The target was a (2Fe-2S)-binding protein from Actinomycetes, possibly just one domain of it.

Target sequence: MAHVLRQVTEDLILIAMGGRRVLAQADCPHRGGRLLFSHVNERTLRISCPLHLSSFDIVDGKVASGPACDPLRIHAVLPEEGELP

Starting binder: MSKKEILKELRKLMRKQLVKAIKKDLKYKPISSSVKGIEVWLIPISKNKPTVLLIKGEDAYGAKVPKKYLKYKNELKRIMVSLYKEVVKELQ

In silico complex, binder last:
């Protein structure tokens, strides 16, 4: 439904969309664009860096379209939020 | 250094980082000091300092800690919750 991009530390961004919560590197692996300012495609689960439009699958970090050659580093995948009573 | 001294230093390190992050959010919205619904995770990061991550709803706050102190996982999580309450109350 909604998506969240949240800068956690200088190096770490939280990406929440499509029922997934993923912690990834905050800077694009191409040339360091700030992924906080990315375009998000919730249908394809992709995030696009604003500098050169490299895009990445948030499930596995693979490059969906370049110029990036290196995948987005996924540091953790958090489980779905437990139901709060 | 004893475990107690190490944890005191880690609390100081984590507090500095949390203060900076919460001050930023407080510019845009009030923050409740309640700990209801808080999740805390210890996130290892390859070739870099791990992060103690606190999530509350759509809010998320991280504090980097030295990798050698990952063995204090439970203590770090408790410290992060304690700091959240303390810092949120102090800054409002």
């Amino acid at each position: 439904m909604a998506h969240v991009l949240r800068q956690v530390t200088e190096d770490l961004i939280l990406i929440a969309m499509g029922g997934r919560r993923v912690l990834a590197q905050a800077d694009c692996p191409h040339r360091g664009g700030r992924l906080l300012f990315s375009h998000v495609n919730e249908r394809t689960l992709r995030i696009s860096c604003p500098l050169h439009l490299s895009s990445f699958d948030i499930v596995d970090g693979k490059v969906a379209s370049g110029p990036a050659c290196d995948p987005l580093r996924i540091h953790a995948v958090l489980p779905e939020e437990g139901e709060l009573p | 250094m004893s475990k107690k001294e190490i944890l005191k230093e880690l609390r100081k390190l984590m507090r500095k980082q949390l203060v900076k992050a919460i001050k930023k959010d407080l510019k845009y919205k009030p923050i409740s000091s309640s700990v209801k619904g808080i999740e805390v995770w210890l996130i290892p990061i390859s070739k870099n300092k791990p992060t103690v991550l606190l999530i509350k709803g759509e809010d998320a706050y991280g504090a980097k800690v030295p990798k050698k102190y990952l063995k204090y996982k439970n203590e770090l999580k408790r410290i992060m919750v304690s700091l959240y309450k303390e810092v949120v109350k102090e800054l409002q």

All structures and binding outcomes here came from computation, and none was measured.

The first mutant was K64E, in the binder's third strand, where the lysine lay against the target's T9 and formed a salt bridge with its D11. The replacement was predicted to be tolerated, and the starting sequence remained the working design. E64 still touched T9 but put a negative charge near D11, and the binder's N48 lost its hydrogen bond to that aspartate. Those links to D11 were apparently dispensable.

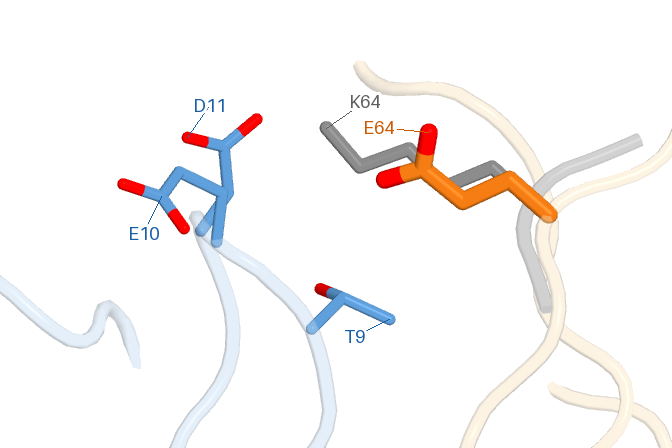
K64E beside target T9, E10 and D11, with the old side chain in gray, the new one in orange and target residues in blue. The close-ups each come from a single predicted structure, whose polar contacts are dashed; a bond that most other predictions lack is treated as absent in the text.

L53F changed a leucine in the binder's second strand that nestled against the target's V8 and L23. It was predicted to weaken binding severely and was dropped. No reliable bound arrangement emerged, but a rigid aromatic ring was plausibly too bulky for this hydrophobic spot.

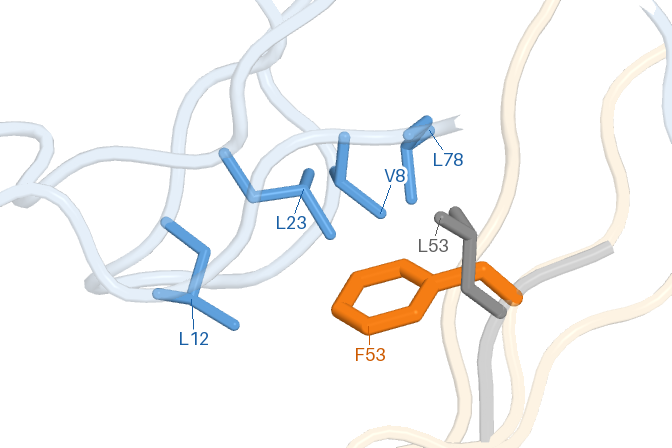
L53F with target V8, L12, L23 and L78.

D25K/E39Q altered two acidic binder residues. D25, in the first helix, paired with the target's R6, while E39, in the first strand, paired with its R21 and also lay near its E81. The combination was predicted to be very damaging and was discarded. The binder could not be placed with confidence. Losing both arginine salt bridges and bringing a lysine toward R6 was a likely cause, though the share of each replacement was unknown.

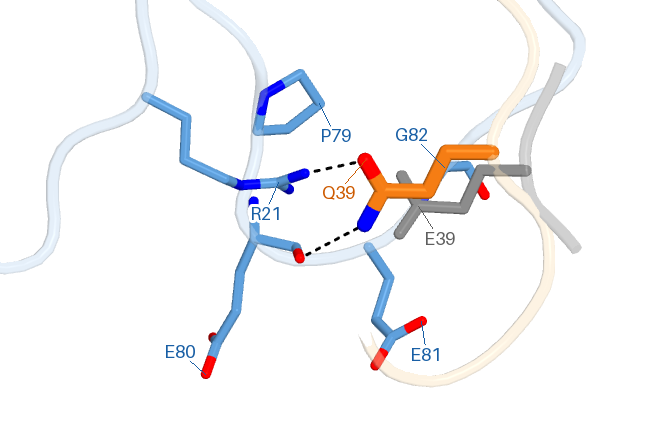
E39Q with target R21, P79, E80, E81 and G82.

A60V enlarged a third-strand alanine that made a backbone hydrogen bond with the target's R6. The predicted effect was strongly harmful, so alanine stayed. Valine reached the target's L14, but the bond to R6 disappeared, as did the one from binder N48 to target D11. A larger side chain probably kept the two backbones from closing up, which extra hydrophobic contact did not repay.

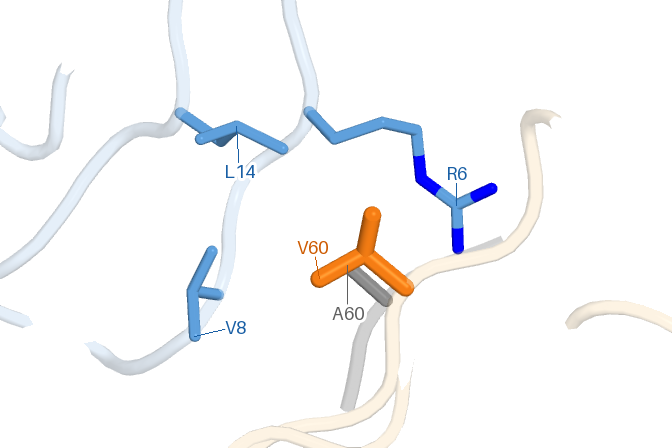
A60V with target R6, V8 and L14.

In N48L/G62S, the binder's loop asparagine had been hydrogen bonded to the target's D11, and its third-strand glycine had paired backbone to backbone with the target's V8. This mutant was predicted to weaken binding greatly and was set aside. L48 merely rested against D11, S62 bonded to the V8 backbone in place of the original pairing, and binder T51 left target L12. Since K64E had lost the N48 bond without penalty, disturbed strand pairing was a reasonable suspect, but neither replacement was tested alone.

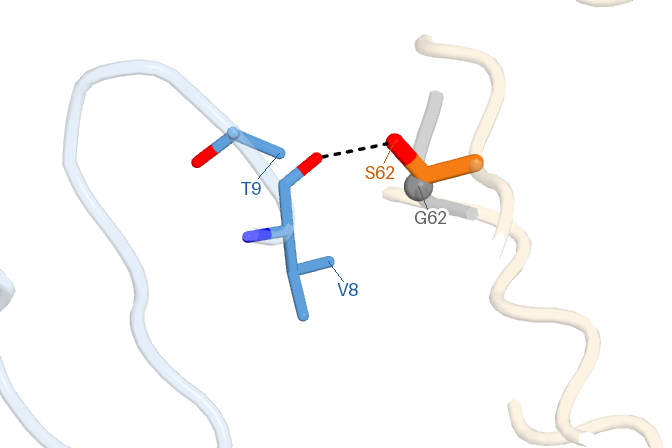
G62S with target V8 and T9.

L53M returned to the binder leucine that touched the target's V8 and L23. Methionine was predicted to be harmless, with no clear gain, so the working design did not change. It kept both contacts and extended to the target's L78. Its flexible chain could presumably adapt where phenylalanine could not.

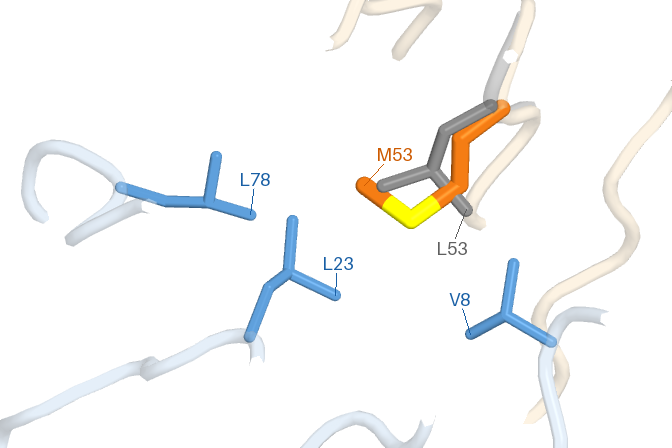
L53M with target V8, L23 and L78.

P44L/Y61E involved binder residues that only grazed the target: P44 in the first strand near H75, and Y61 in the third near R6 and V8. The pair was predicted to be highly damaging and was not kept. There was no dependable model of the complex, and such faint original contacts did not explain the result. One or both residues may have supported the binder's own sheet.

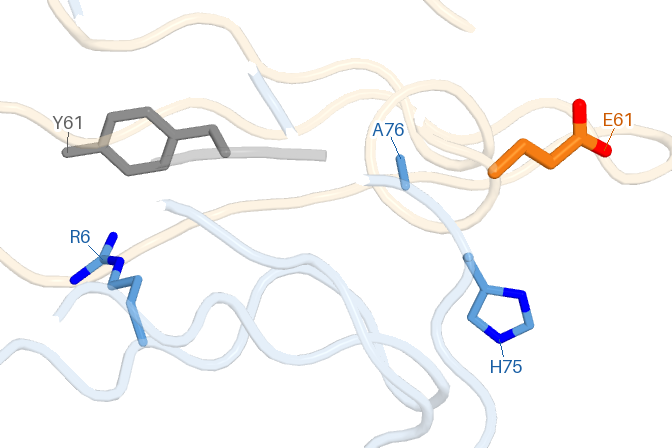
Y61E, laid onto the earlier design's pose, with target R6, H75 and A76.

W41L/A60Q replaced the binder's first-strand tryptophan, which lay on the target's L78 and P79, along with the alanine bonded to the target's R6. Binding was predicted to weaken sharply, and the mutant was rejected. No convincing pose was found. Leucine offered less surface than tryptophan and glutamine may have crowded position 60, but the two effects could not be separated.

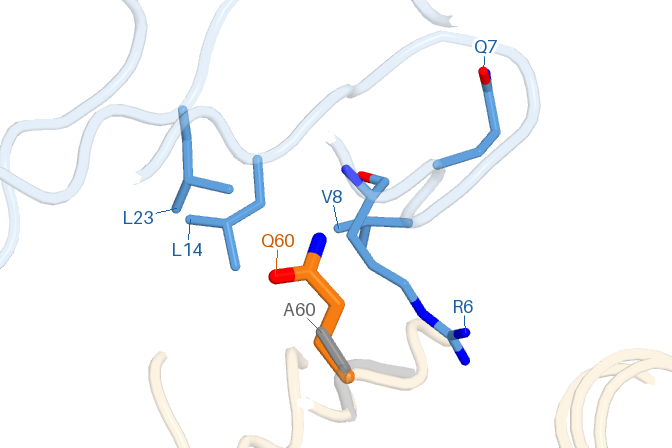
A60Q, laid onto the earlier design's pose, with target R6, Q7, V8, L14 and L23.

E58M changed a binder loop glutamate that leaned on the target's V4. It was predicted to be harmful, and glutamate was retained. Methionine touched V4 as well, so the contacts gave no clear reason for the decline.

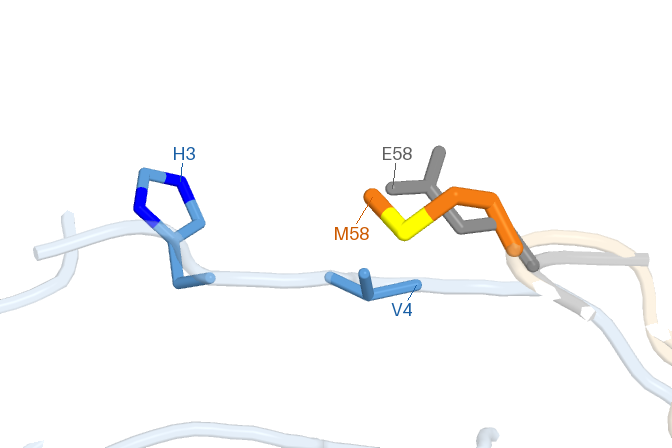
E58M with target H3 and V4.

L53S/A60L shrank the binder residue against the target's V8 and L23 while enlarging the one bonded to its R6. The prediction was a large loss of binding, and the working design stood. The complex could not be modelled with confidence. Serine would have put a small polar group on a hydrophobic patch, and leucine may have crowded the backbones, so either could have been responsible.

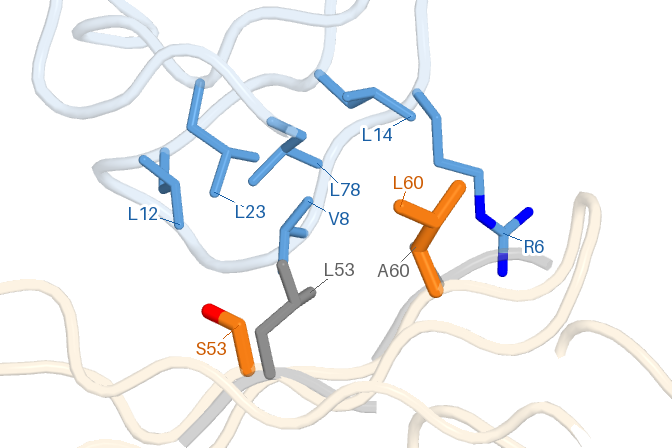
L53S/A60L with target R6, V8, L12, L14, L23 and L78.

P50L/K64P combined a replacement at the binder's second-strand proline, which had no consistent target contact, with one at the lysine touching the target's T9 and D11. This was predicted to be advantageous, and it became the working design. L50 made no consistent contact either, and P64 only brushed T9. The binder's K49 now formed a salt bridge with D11, while its N48 lost the bond to D11 and its I43 left the target's L23. Removing one proline and adding another may have adjusted the backbone to bring K49 into reach, though neither replacement could be credited alone.

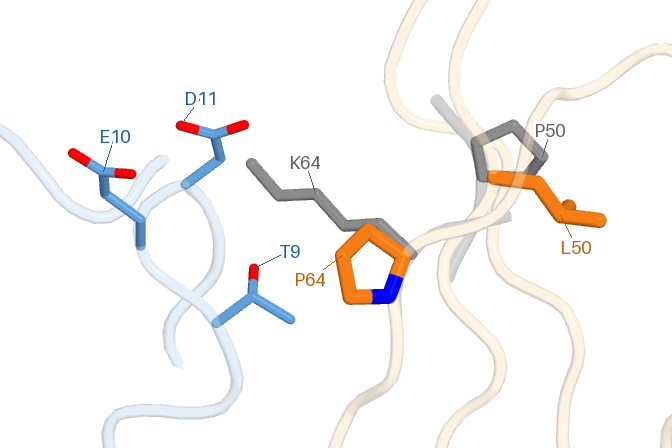
P50L/K64P with target T9, E10 and D11.

On this new background, A60E replaced the binder alanine whose backbone bonded to the target's R6. Glutamate was predicted to be severely damaging and was dropped. It yielded no trustworthy pose. Although an acid near an arginine might seem attractive, the result agreed with A60V in suggesting too little room, and a charge would also have suited the nearby hydrophobic target residues poorly.

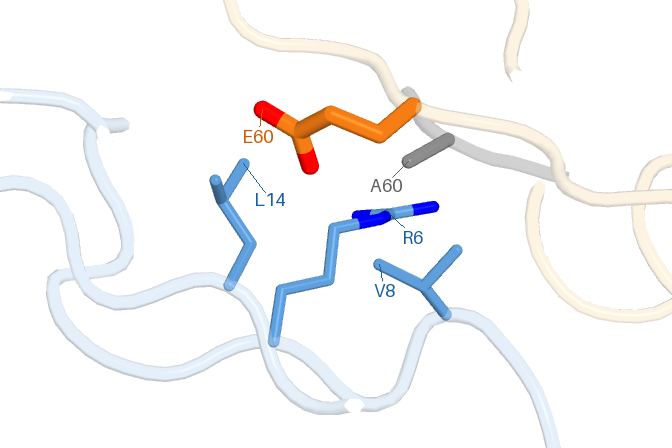
A60E with target R6, V8 and L14.

L53T/A60E paired that same replacement near the target's R6 with a threonine in place of the binder leucine on its V8 and L23. This mutant was also predicted to weaken binding drastically and was discarded. The binder's placement was again uncertain. Because A60E alone had been so costly, little could be learned about threonine.

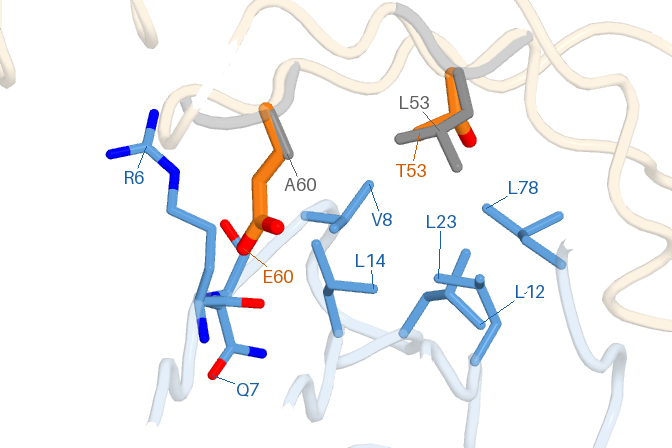
L53T/A60E, laid onto the earlier design's pose, with target R6, Q7, V8, L12, L14, L23 and L78.

E39K reversed the charge of the binder glutamate that sat between the target's R21, its salt-bridge partner, and the like-charged E81. The replacement was predicted to be harmful and was not adopted. K39 found no lasting partner, and binder E58 lost touch with target V4. Pairing with R21 seemed to matter more than relieving any repulsion from E81.

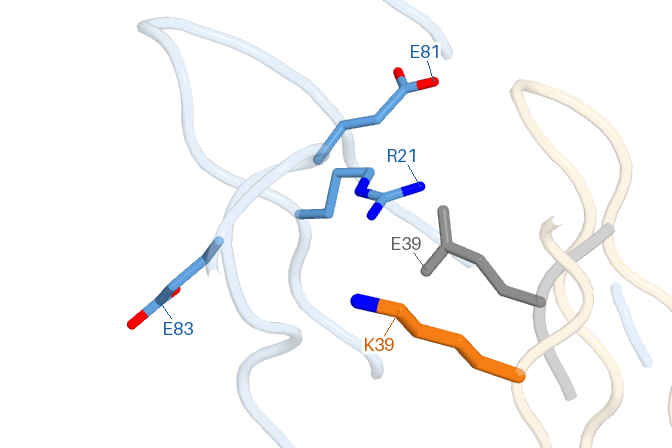
E39K with target R21, E81 and E83.

D59R changed a third-strand aspartate of the binder that only skimmed the target's R6. It was predicted to be tolerated, leaving the working design as it was. R59 made no regular contact with the target, which probably explained why reversing the charge mattered so little.

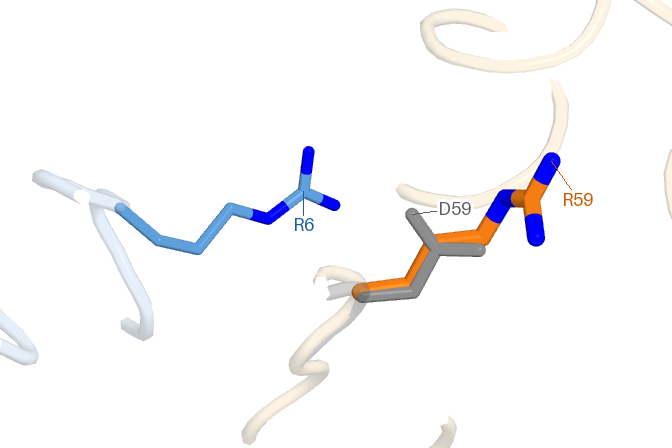
D59R with target R6.

E58M/D59A removed the adjacent binder acids that touched the target's V4 and, faintly, its R6. Together the replacements were predicted to be harmless, and they were not carried forward. M58 stayed on V4, and A59 had no stable contact. E58M had fared worse earlier, but both D59A and the P50L/K64P background were new here, so the source of the difference was unclear.

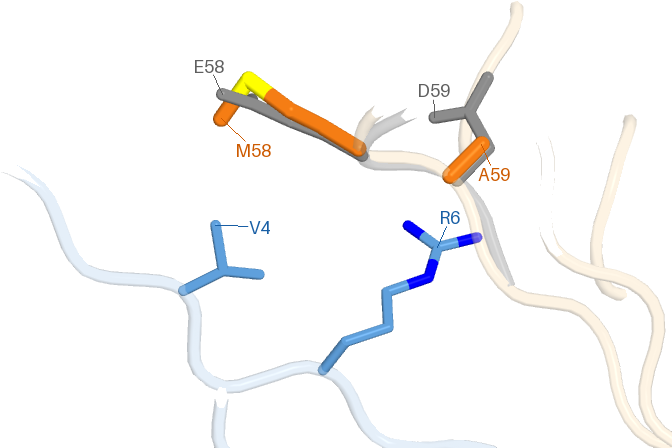
E58M/D59A with target V4 and R6.

L53V shortened the binder leucine lying against the target's V8 and L23. Valine was predicted to strengthen binding and joined the working design. It preserved both contacts. The binder's I43 regained the target's L23 and left its A76, while binder T51 left target L12. Valine favors strands, and its compact hydrophobic side chain may have let the sheet settle more comfortably on the target.

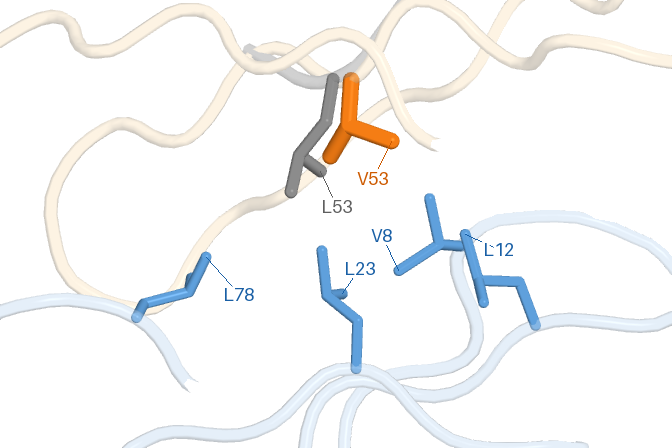
L53V with target V8, L12, L23 and L78.

The best design overall was therefore P50L/L53V/K64P. It had a confidently modelled interface and was predicted to bind far better than the starting sequence.

Final binder: MSKKEILKELRKLMRKQLVKAIKKDLKYKPISSSVKGIEVWLIPISKNKLTVVLIKGEDAYGAPVPKKYLKYKNELKRIMVSLYKEVVKELQ

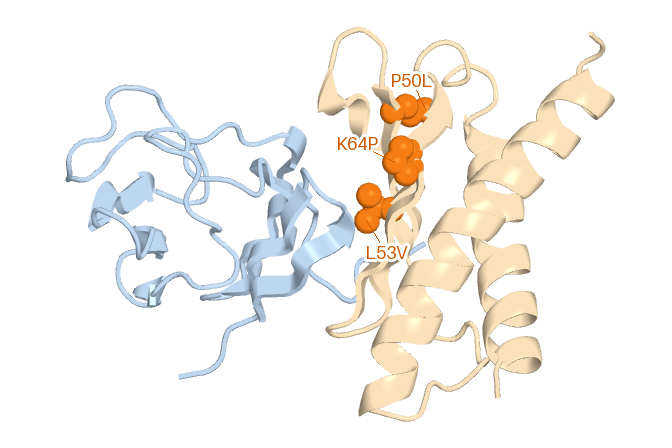
The whole final complex, with the target in pale blue, the binder in pale orange and the side chains that differ from the start as orange spheres.

For this target, the predictions favored a binder sheet with a hydrophobic center. Binder V53 covered target V8 and L23, I43 covered L23 and H75, I45 covered L12 and H75, and W41 lay on L78 and P79. The two isoleucines were never varied and W41 changed only in a pair, so their roles rested mainly on modelled contacts. Position 53 did best with a compact aliphatic residue and accepted methionine, but not phenylalanine. Position 60 favored alanine, with its backbone bond to target R6, and every mutant with a larger residue there was predicted to bind far worse.

Around that center, the predictions favored complementary charges: acids at binder positions 25 and 39 for the target's R6 and R21, and binder K49 for its D11, a pairing that appeared with P50L/K64P. Binder E58 on target V4 was the safer choice, while position 59 was permissive. The changes to avoid were bulk at 60, an aromatic ring at 53 and a positive charge at 39. Binder P44, Y61, N48 and G62 also called for caution, since the double mutants that replaced them were predicted to be very damaging.